Researcher: The target is an antibiotic biosynthesis monooxygenase from Burkholderiales.

Target sequence: MILEVVDIKIPAGQQAPFEEAVARGLSTVISRAKGFKGYRIKHSIESPERYLVMIEWETLEDHTVGFRGSPAFAEWRAIVGPFFAAPPSVEHFTSVG

Starting antibody Fv: VH: QVQLQESGPGLVKPSETLSLTCTVSGFSLSGSTVHWVRQAPGKGLEWLGVIFPGGSAIYNTPFTSRLTISVDTSKNQFSLKLSSVTAADTAVYYCARLQSDVLLHWGQGTLVTVSS VL: EIVLTQSPDFQSVTPKEKVTITCRASQSVEGMLHWYQQKPDQSPKLLIKHASTLVSGIPSRFSGSGSGTDFTLTINSLEAEDAATYYCQQNQMAQYTFGQGTKLEIK

Here is the predicted structure of the unmutated complex.
């Protein structure tokens, strides 16, 4: 079980349309990917244009090879990519507790 | 079919404001993302900015103080205004529609010359 | 800002040769790298999207490869009509950038 954490900055004033877009992309595209186990989305209190998208994967390769190497990745990018004010930061984590 | 057509003055004096429109057909502006790109004579493509559905825009960093991009959905038009122009702003200006994550449809471009 | 650097800036080529153009990004753009062709007095025309996907209607002699920071456009068996300027472009973020261009001329 691997946690992907995506740190996304969006343009000012785009919170509502981004939140709709990311929820739709997660529910219609990413949730159908092999190895997908769940997601959470967090909105930064200190930085109103910043979000964390947290996605659970069975394996690291389900995300980095399977999903990213599939047509679904382009579909996901078409939905959320227009909102990226900066390149997203992507990291992966294992559980410690 | 999807079409974009840029229009505006061919000549603008230094220090004035360059104003362009992009008239579109074959798609709805209300759900569309449109980019502006320019090309100085003999030079490469330079991205200027994007306007999202709902009218919010992002501008290329050197242009943030001079550039305004807007949309009028009732007229099927996007607009670009660039203030305080110099000879360096002489270029062919393009509008381009984002479709499926790529700039698939481009206008034919309009030349704007900044000269006294 | 993500800077894209193309190589070469200019190349004089013979028909039927294989031509390779490279694009290097200053930071990873993953697969969000696209290639355009621009002929004199024309708008840019998309050839390759997402590094390697050939756009419908583009001849199969065009291909793209790469990911991350290093990308290549290949023209197998160049034709005279391929004389043009080629640009890479990234959309890893909403602030797009283009490479400086590669001009191909026929010998």
């Amino acid at each position: 079980m691997i946690l992907e954490v995506v740190d996304i900055k969006i343009p000012a004033g785009q919170q509502a349309p981004f939140e709709e877009a990311v929820a739709r992309g997660l529910s219609t595209v990413i949730s159908r990917a092999k190895g997908f186990k769940g997601y959470r989305i967090k909105h930064s209190i200190e930085s109103p244009e910043r979000y964390l998208v947290m996605i659970e994967w069975e394996t690291l390769e389900d995300h980095t090879v399977g999903f990213r190497g599939s047509p679904a990745f382009a579909e996901w990018r078409a939905i959320v990519g227009p909102f990226f004010a900066a390149p997203p930061s992507v990291e992966h984590f294992t559980s410690v507790g | 079919q999807v079409q974009l057509q840029e229009s505006g003055p061919g000549l603008v004096k230094p220090s004035e404001t360059l104003s362009l429109t992009c008239t579109v057909s074959g798609f709805s502006l209300s759900g569309s993302t449109v980019h502006w790109v320019r090309q100085a004579p003999g030079k490469g493509l330079e991205w200027l900015g994007v306007i999202f559905p709902g009218g919010s825009a992002i501008y290329n960093t050197p242009f943030t103080s001079r550039l305004t991009i807007s949309v009028d959905t009732s007229k099927n038009q996007f607009s670009l205004k660039l203030s305080s122009v110099t000879a360096a702003d002489t270029a062919v200006y393009y509008c381009a529609r984002l479709q499926s994550d790529v700039l698939l449809h481009w206008g034919q471009g309009t030349l704007v010359t900044v000269s006294s | 800002e993500i800077v894209l650097t193309q190589s070469p800036d200019f190349q004089s080529v013979t028909p039927k040769e294989k031509v390779t153009i490279t694009c290097r990004a200053s930071q990873s753009v993953e697969g969000m790298l696209h290639w355009y062709q621009q002929k004199p007095d024309q708008s840019p025309k998309l050839l390759i999207k997402h590094a390697s996907t050939l756009v419908s209607g583009i001849p199969s002699r065009f291909s793209g490869s790469g990911s991350g920071t290093d990308f290549t456009l290949t023209i197998n068996s160049l034709e005279a009509e391929d004389a043009a300027t080629y640009y890479c472009q990234q959309n890893q973020m909403a602030q797009y950038t283009f490479g400086q261009g590669t001009k191909l001329e026929i010998k």

Modeller: Every structure and binding effect here is a computed prediction, not a measurement.

Researcher: With each chain numbered sequentially, the first step pairs heavy S100->G in CDR-H3 with light Q92->E in CDR-L3. How does it fare?

Modeller: It ranks lower than the start, which stays. Heavy S100 has no stable target contact, while light Q92 rests against target P87. The variant cannot be placed reliably on the target. A looser loop or a new negative charge beside proline could be responsible, but the pair does not separate them.

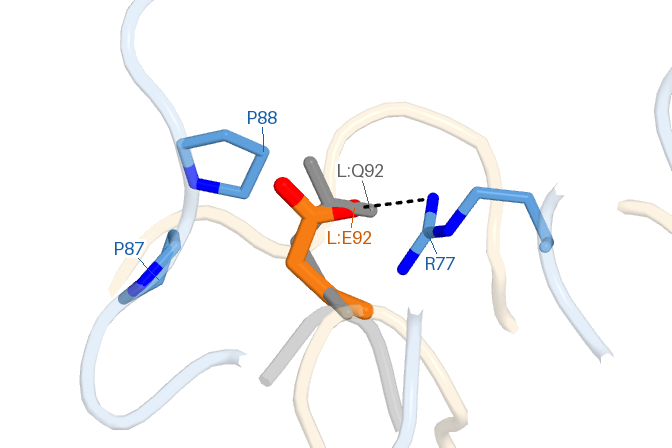
Light Q92->E near target R77, P87 and P88, with the old side chain gray, the new one orange and target residues blue. Dashes in these pictures mark polar contacts in a single prediction; the discussion ignores those that don't recur across predictions.

Researcher: What about light H50->V in CDR-L2?

Modeller: That edit is predicted to be deleterious and is dropped. Light H50 only grazes target A74, and the valine variant has no dependable binding pose. So faint a contact does little to explain the loss.

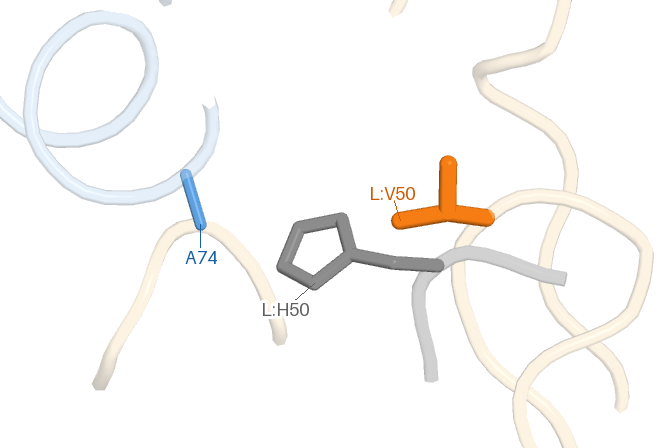
Light H50->V beside target A74.

Researcher: And heavy D101->S in CDR-H3?

Modeller: The variant is predicted to bind more weakly, so aspartate stays. Heavy D101 lies against target R77, and with serine the arrangement of the complex is uncertain. Serine is shorter and uncharged, which probably makes it a poorer partner for the positive arginine.

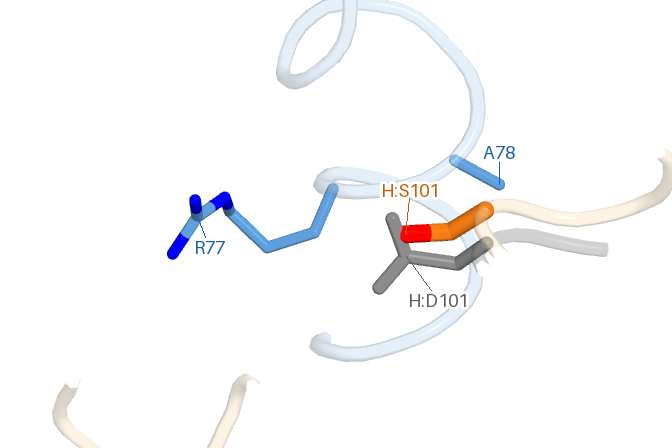
Heavy D101->S with target R77 and A78.

Researcher: What does light M32->F do in CDR-L1?

Modeller: It ranks far higher and becomes the best design so far. Like methionine, phenylalanine sits against target F73 and R77. Its flat, rigid ring plausibly fits better beside an aromatic neighbour and an arginine, whose charged group can interact with a ring face. Elsewhere, the backbone of heavy A57 gains a hydrogen bond to target Q14.

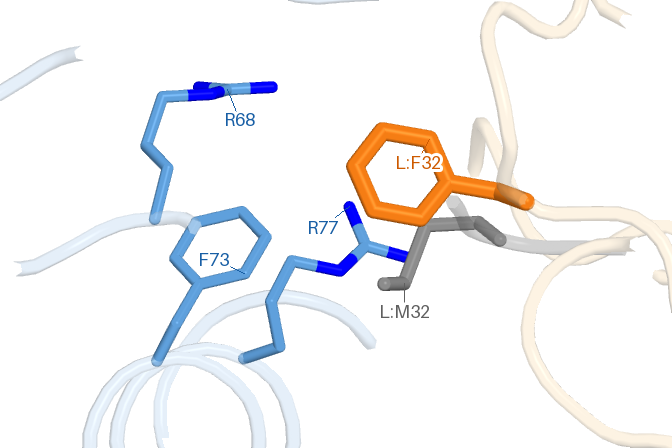
Light M32->F among target R68, F73 and R77.

Researcher: On that background, how does light A94->K in CDR-L3 compare?

Modeller: It ranks lower, and alanine is retained. Light A94 touches target P82 and F84 and forms a backbone-to-backbone hydrogen bond with F84. Lysine preserves the interactions with F84 and reaches target P11 and A85, but leaves P82. A long, charged side chain may be a poor match for this nonpolar patch, despite its greater reach.

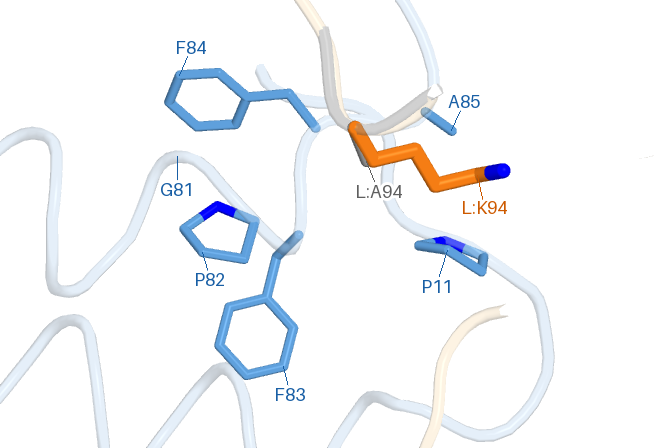
Light A94->K with target P11, P82, F84 and A85.

Researcher: In the same loop, what happens with light N91->W?

Modeller: This is predicted to be strongly deleterious and is discarded. Light N91 hydrogen-bonds to target R77 through both its backbone and its side chain. The tryptophan variant has no well-defined placement. Its bulky ring probably cannot reproduce the small amide's bonding geometry and may crowd the arginine.

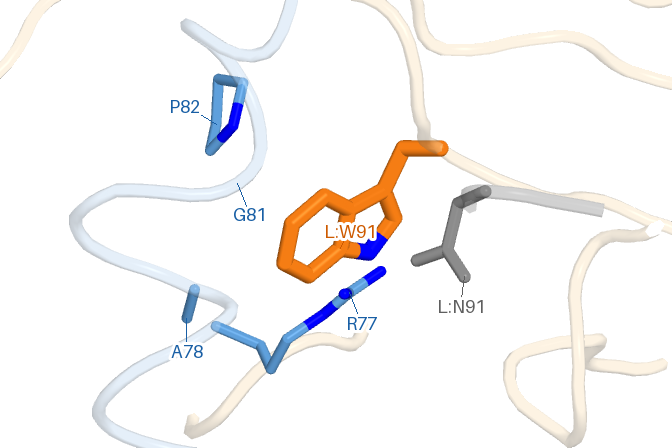
Light N91->W near target R77, A78, G81 and P82.

Researcher: What comes of combining heavy G31->T in CDR-H1 with light Q95->P in CDR-L3?

Modeller: The variant is predicted to bind more tightly, and both edits enter the best design so far. Neither position holds a steady target contact before or after. Light M93 gains contact with target A85, while light E30 loses its salt bridge to target R68 and light A94 loses contact with target P82. These shifts do not readily explain the gain. Both edits restrict backbone freedom and might steady their loops, but neither can be credited alone.

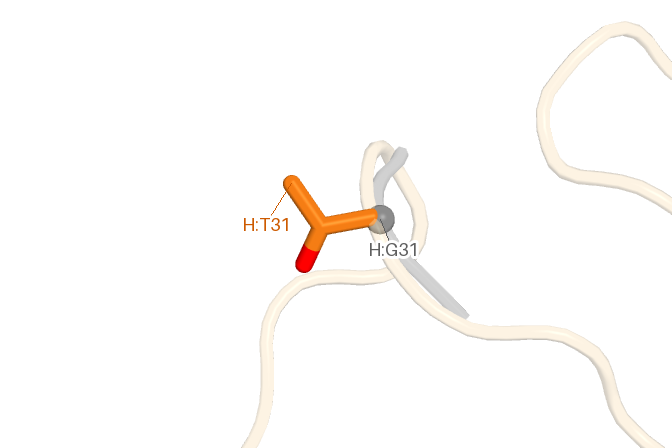
Heavy G31->T, with no target residue close enough to be drawn.

Researcher: How about light N91->Y?

Modeller: It ranks far lower, so asparagine remains. In the best design so far, the backbone of light N91 hydrogen-bonds to target R77, whereas the tyrosine variant yields no trustworthy complex. Together with the tryptophan result, this suggests there is little room for a large ring. Even a backbone bond needs a side chain that lets the loop approach.

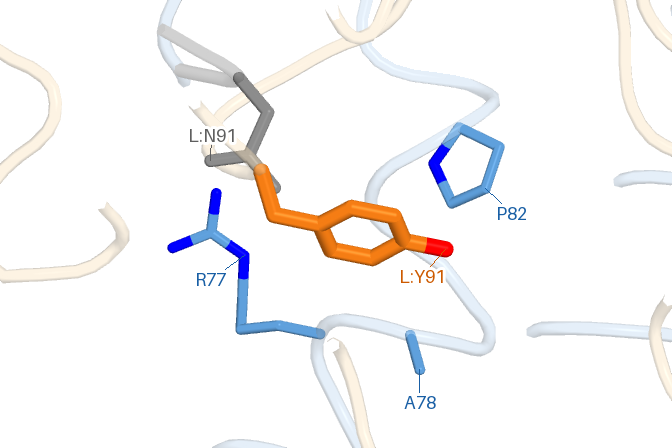
Light N91->Y beside target R77, A78 and P82.

Researcher: In CDR-H2, what is the effect of heavy V50->A with heavy F52->W?

Modeller: The variant is predicted to bind much more weakly, and neither edit is kept. Alanine gives up valine's faint touch on target P82. Tryptophan retains phenylalanine's contacts with target P82 and F83 and adds a hydrogen bond to the backbone of target I79. Meanwhile, heavy I58 trades target P11 and F83 for P82. The altered packing may cost more than the new bond supplies.

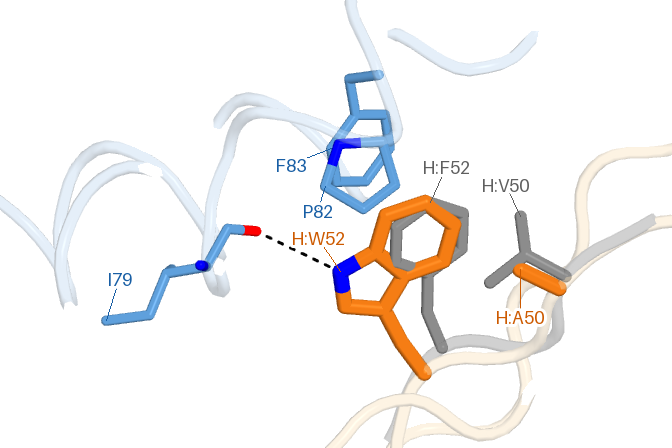
Heavy F52->W and V50->A with target I79, P82 and F83.

Researcher: And if heavy V50->A comes with light M93->Y in CDR-L3?

Modeller: That pair ranks far lower too and is set aside. Tyrosine keeps methionine's contacts with target A85, A86 and P87 and extends to F84. However, heavy position 50 again loses target P82, and heavy I58 loses target F83. The shared alanine edit is a reasonable suspect, perhaps because valine supports neighbouring side chains, but no step isolates it.

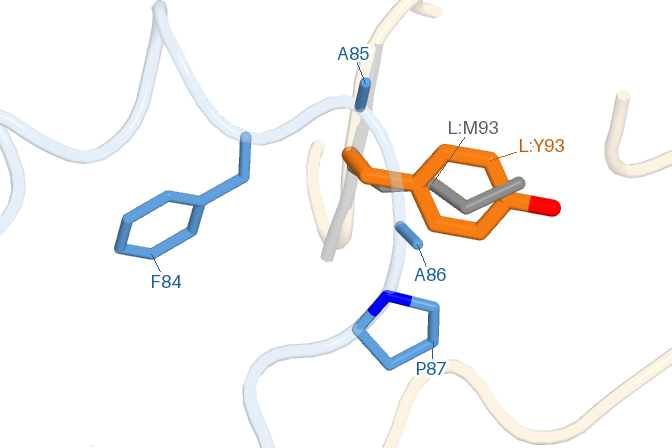
Light M93->Y along target F84, A85, A86 and P87.

Researcher: What about heavy I58->V in CDR-H2 together with light F32->A?

Modeller: The combination is predicted to be highly deleterious and is not carried forward. Heavy I58 nestles against target P11, Q14 and F83, and light F32 against target F73 and R77. The variant's own contacts are too uncertain to describe. Both edits remove nonpolar bulk, which probably thins the packing at separate parts of the interface.

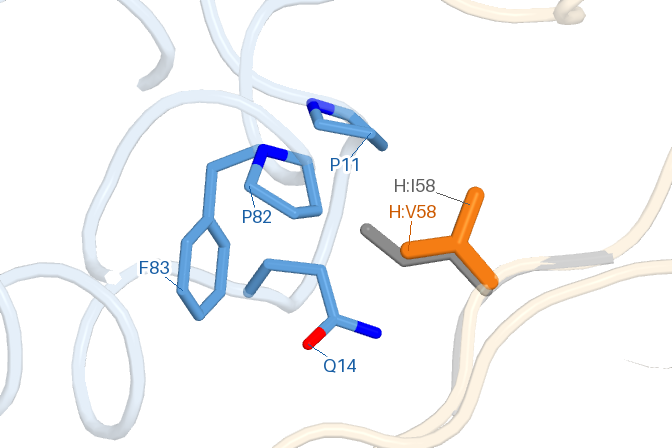
Heavy I58->V, overlaid on the earlier design's pose, with target P11, Q14, P82 and F83.

Researcher: How do heavy V50->I and heavy S56->Y, both in CDR-H2, turn out?

Modeller: They rank much lower, leaving the best design so far unchanged. Isoleucine meets target P82 more fully than valine, and tyrosine contacts target P17 as serine does. Yet heavy A57 loses its backbone hydrogen bond to target Q14, and heavy L98 comes away from target P82. The added bulk may displace these neighbours, though either edit could be the cause.

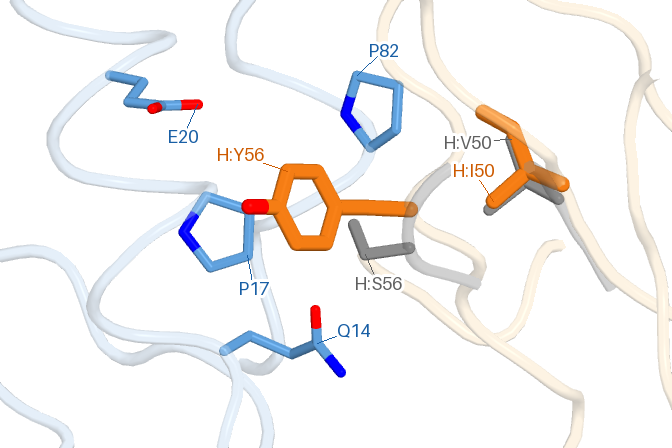
Heavy S56->Y and V50->I with target Q14, P17, E20 and P82.

Researcher: What follows from heavy S56->R plus light F32->L?

Modeller: This variant is predicted to bind far more weakly, so both edits are dropped. Beforehand, heavy S56 touches target P17 and light F32 meets target F73 and R77. Afterwards, no reliable pose emerges. Arginine may be too large for serine's place, and leucine, although hydrophobic, lacks a flat aromatic face. Their individual effects are unknown.

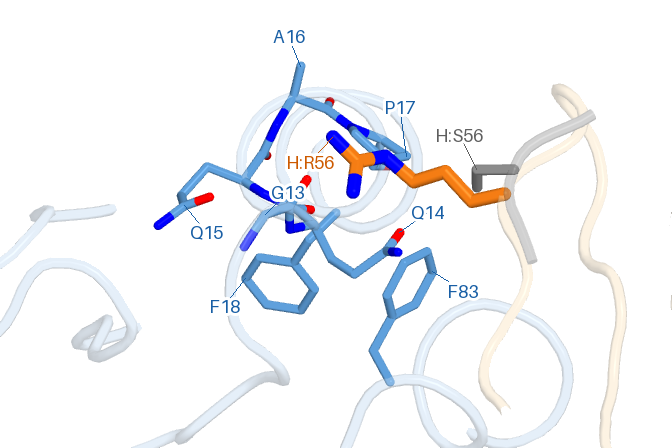
Heavy S56->R, superimposed on the earlier design's pose, near target Q14, P17 and F83.

Researcher: And light Y96->W in CDR-L3?

Modeller: It is predicted to be beneficial and joins the best design so far. Tyrosine only brushes target G81 and P82, whereas tryptophan settles against P82. Proline rings often pair well with aromatic faces, and the broader indole probably closes a gap that tyrosine leaves.

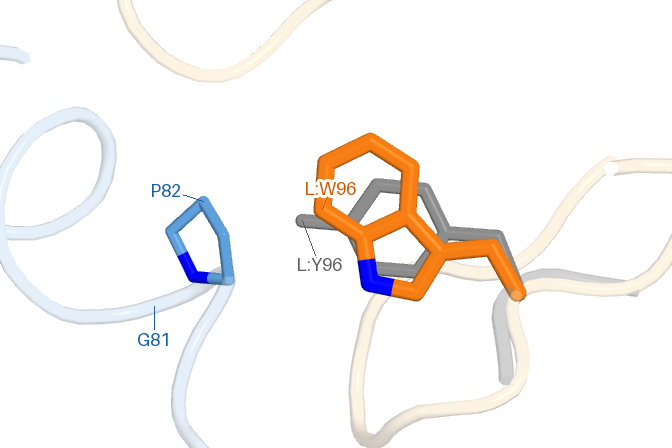
Light Y96->W beside target G81 and P82.

Researcher: What does heavy S100->G do by itself on this background?

Modeller: It ranks far lower, and serine stays. Either residue makes only glancing contact with target A74 and A78, so the differences lie elsewhere. Heavy L98 loses target P82, heavy D101 loses its salt bridge to target R77, and light N91 loses its side-chain hydrogen bond to that arginine. Glycine's flexibility may unsettle CDR-H3 and its surroundings, which could also contribute to the result of the first step.

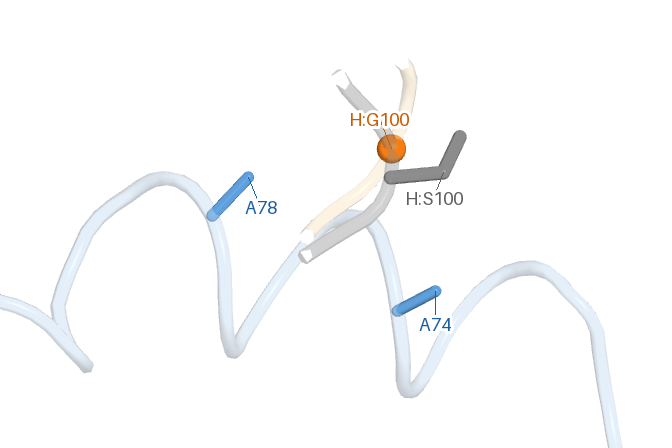
Heavy S100->G near target A74 and A78.

Researcher: How does light F32->R with light N91->P fare?

Modeller: The pair is predicted to be severely deleterious and is not kept. Light F32 lies against target F73 and R77, and light N91 hydrogen-bonds to R77, but the variant has no convincing placement. The new arginine may repel target R77, while proline removes the side-chain amide and constrains the backbone. Either could disrupt the site.

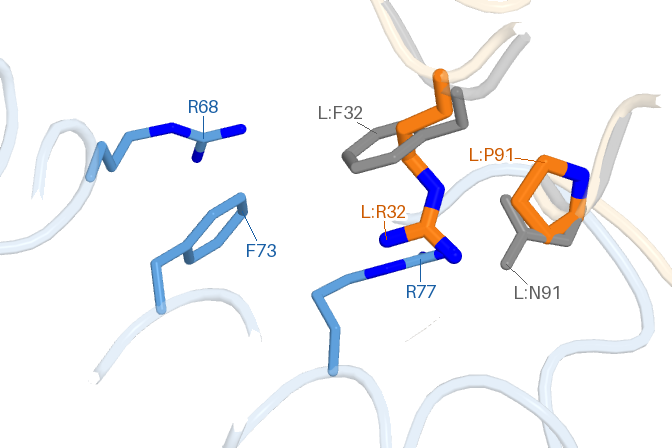
Light F32->R and N91->P, laid onto the earlier design's pose, with target R68, F73 and R77.

Researcher: Which design is best overall?

Modeller: The one carrying heavy G31->T and light M32->F, Q95->P and Y96->W. It is predicted to bind much more tightly than the start, and its interface is modelled with confidence.

Final sequence: VH: QVQLQESGPGLVKPSETLSLTCTVSGFSLSTSTVHWVRQAPGKGLEWLGVIFPGGSAIYNTPFTSRLTISVDTSKNQFSLKLSSVTAADTAVYYCARLQSDVLLHWGQGTLVTVSS VL: EIVLTQSPDFQSVTPKEKVTITCRASQSVEGFLHWYQQKPDQSPKLLIKHASTLVSGIPSRFSGSGSGTDFTLTINSLEAEDAATYYCQQNQMAPWTFGQGTKLEIK

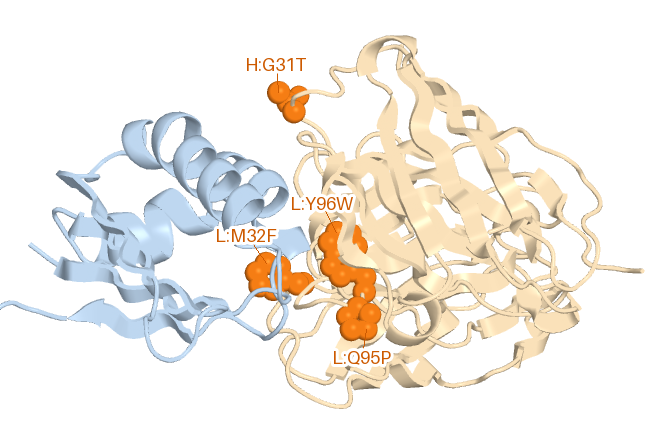
The whole final complex, with the target pale blue, the binder pale orange and side chains that differ from the start as orange spheres.

Researcher: So what does this target want from a binder?

Modeller: Around target R77, the predictions favor an aromatic ring at light 32 that also meets target F73, an acidic partner at heavy 101, and a compact, hydrogen-bonding asparagine at light 91. Around target P82, they favor a nonpolar cluster of light W96 with heavy V50, F52 and L98.

Beyond these centres, light Q92, M93 and A94 follow the target loop from F84 to P87, with alanine preferred to lysine where the backbones bond. Heavy S56, A57 and I58 cover target P11, Q14 and P17. Heavy T31 and light P95 are favored as a pair, and serine over glycine at heavy 100, possibly because they maintain loop shape.

The predictions argue against large rings at light 91, valine at light 50 and loss of the aspartate at heavy 101. Less directly, since the evidence comes from paired edits, they discourage swapping light F32 for alanine, leucine or arginine, resizing heavy V50 and enlarging heavy S56. Extra bulk is favored where it appears to fill a gap while leaving neighbouring contacts intact.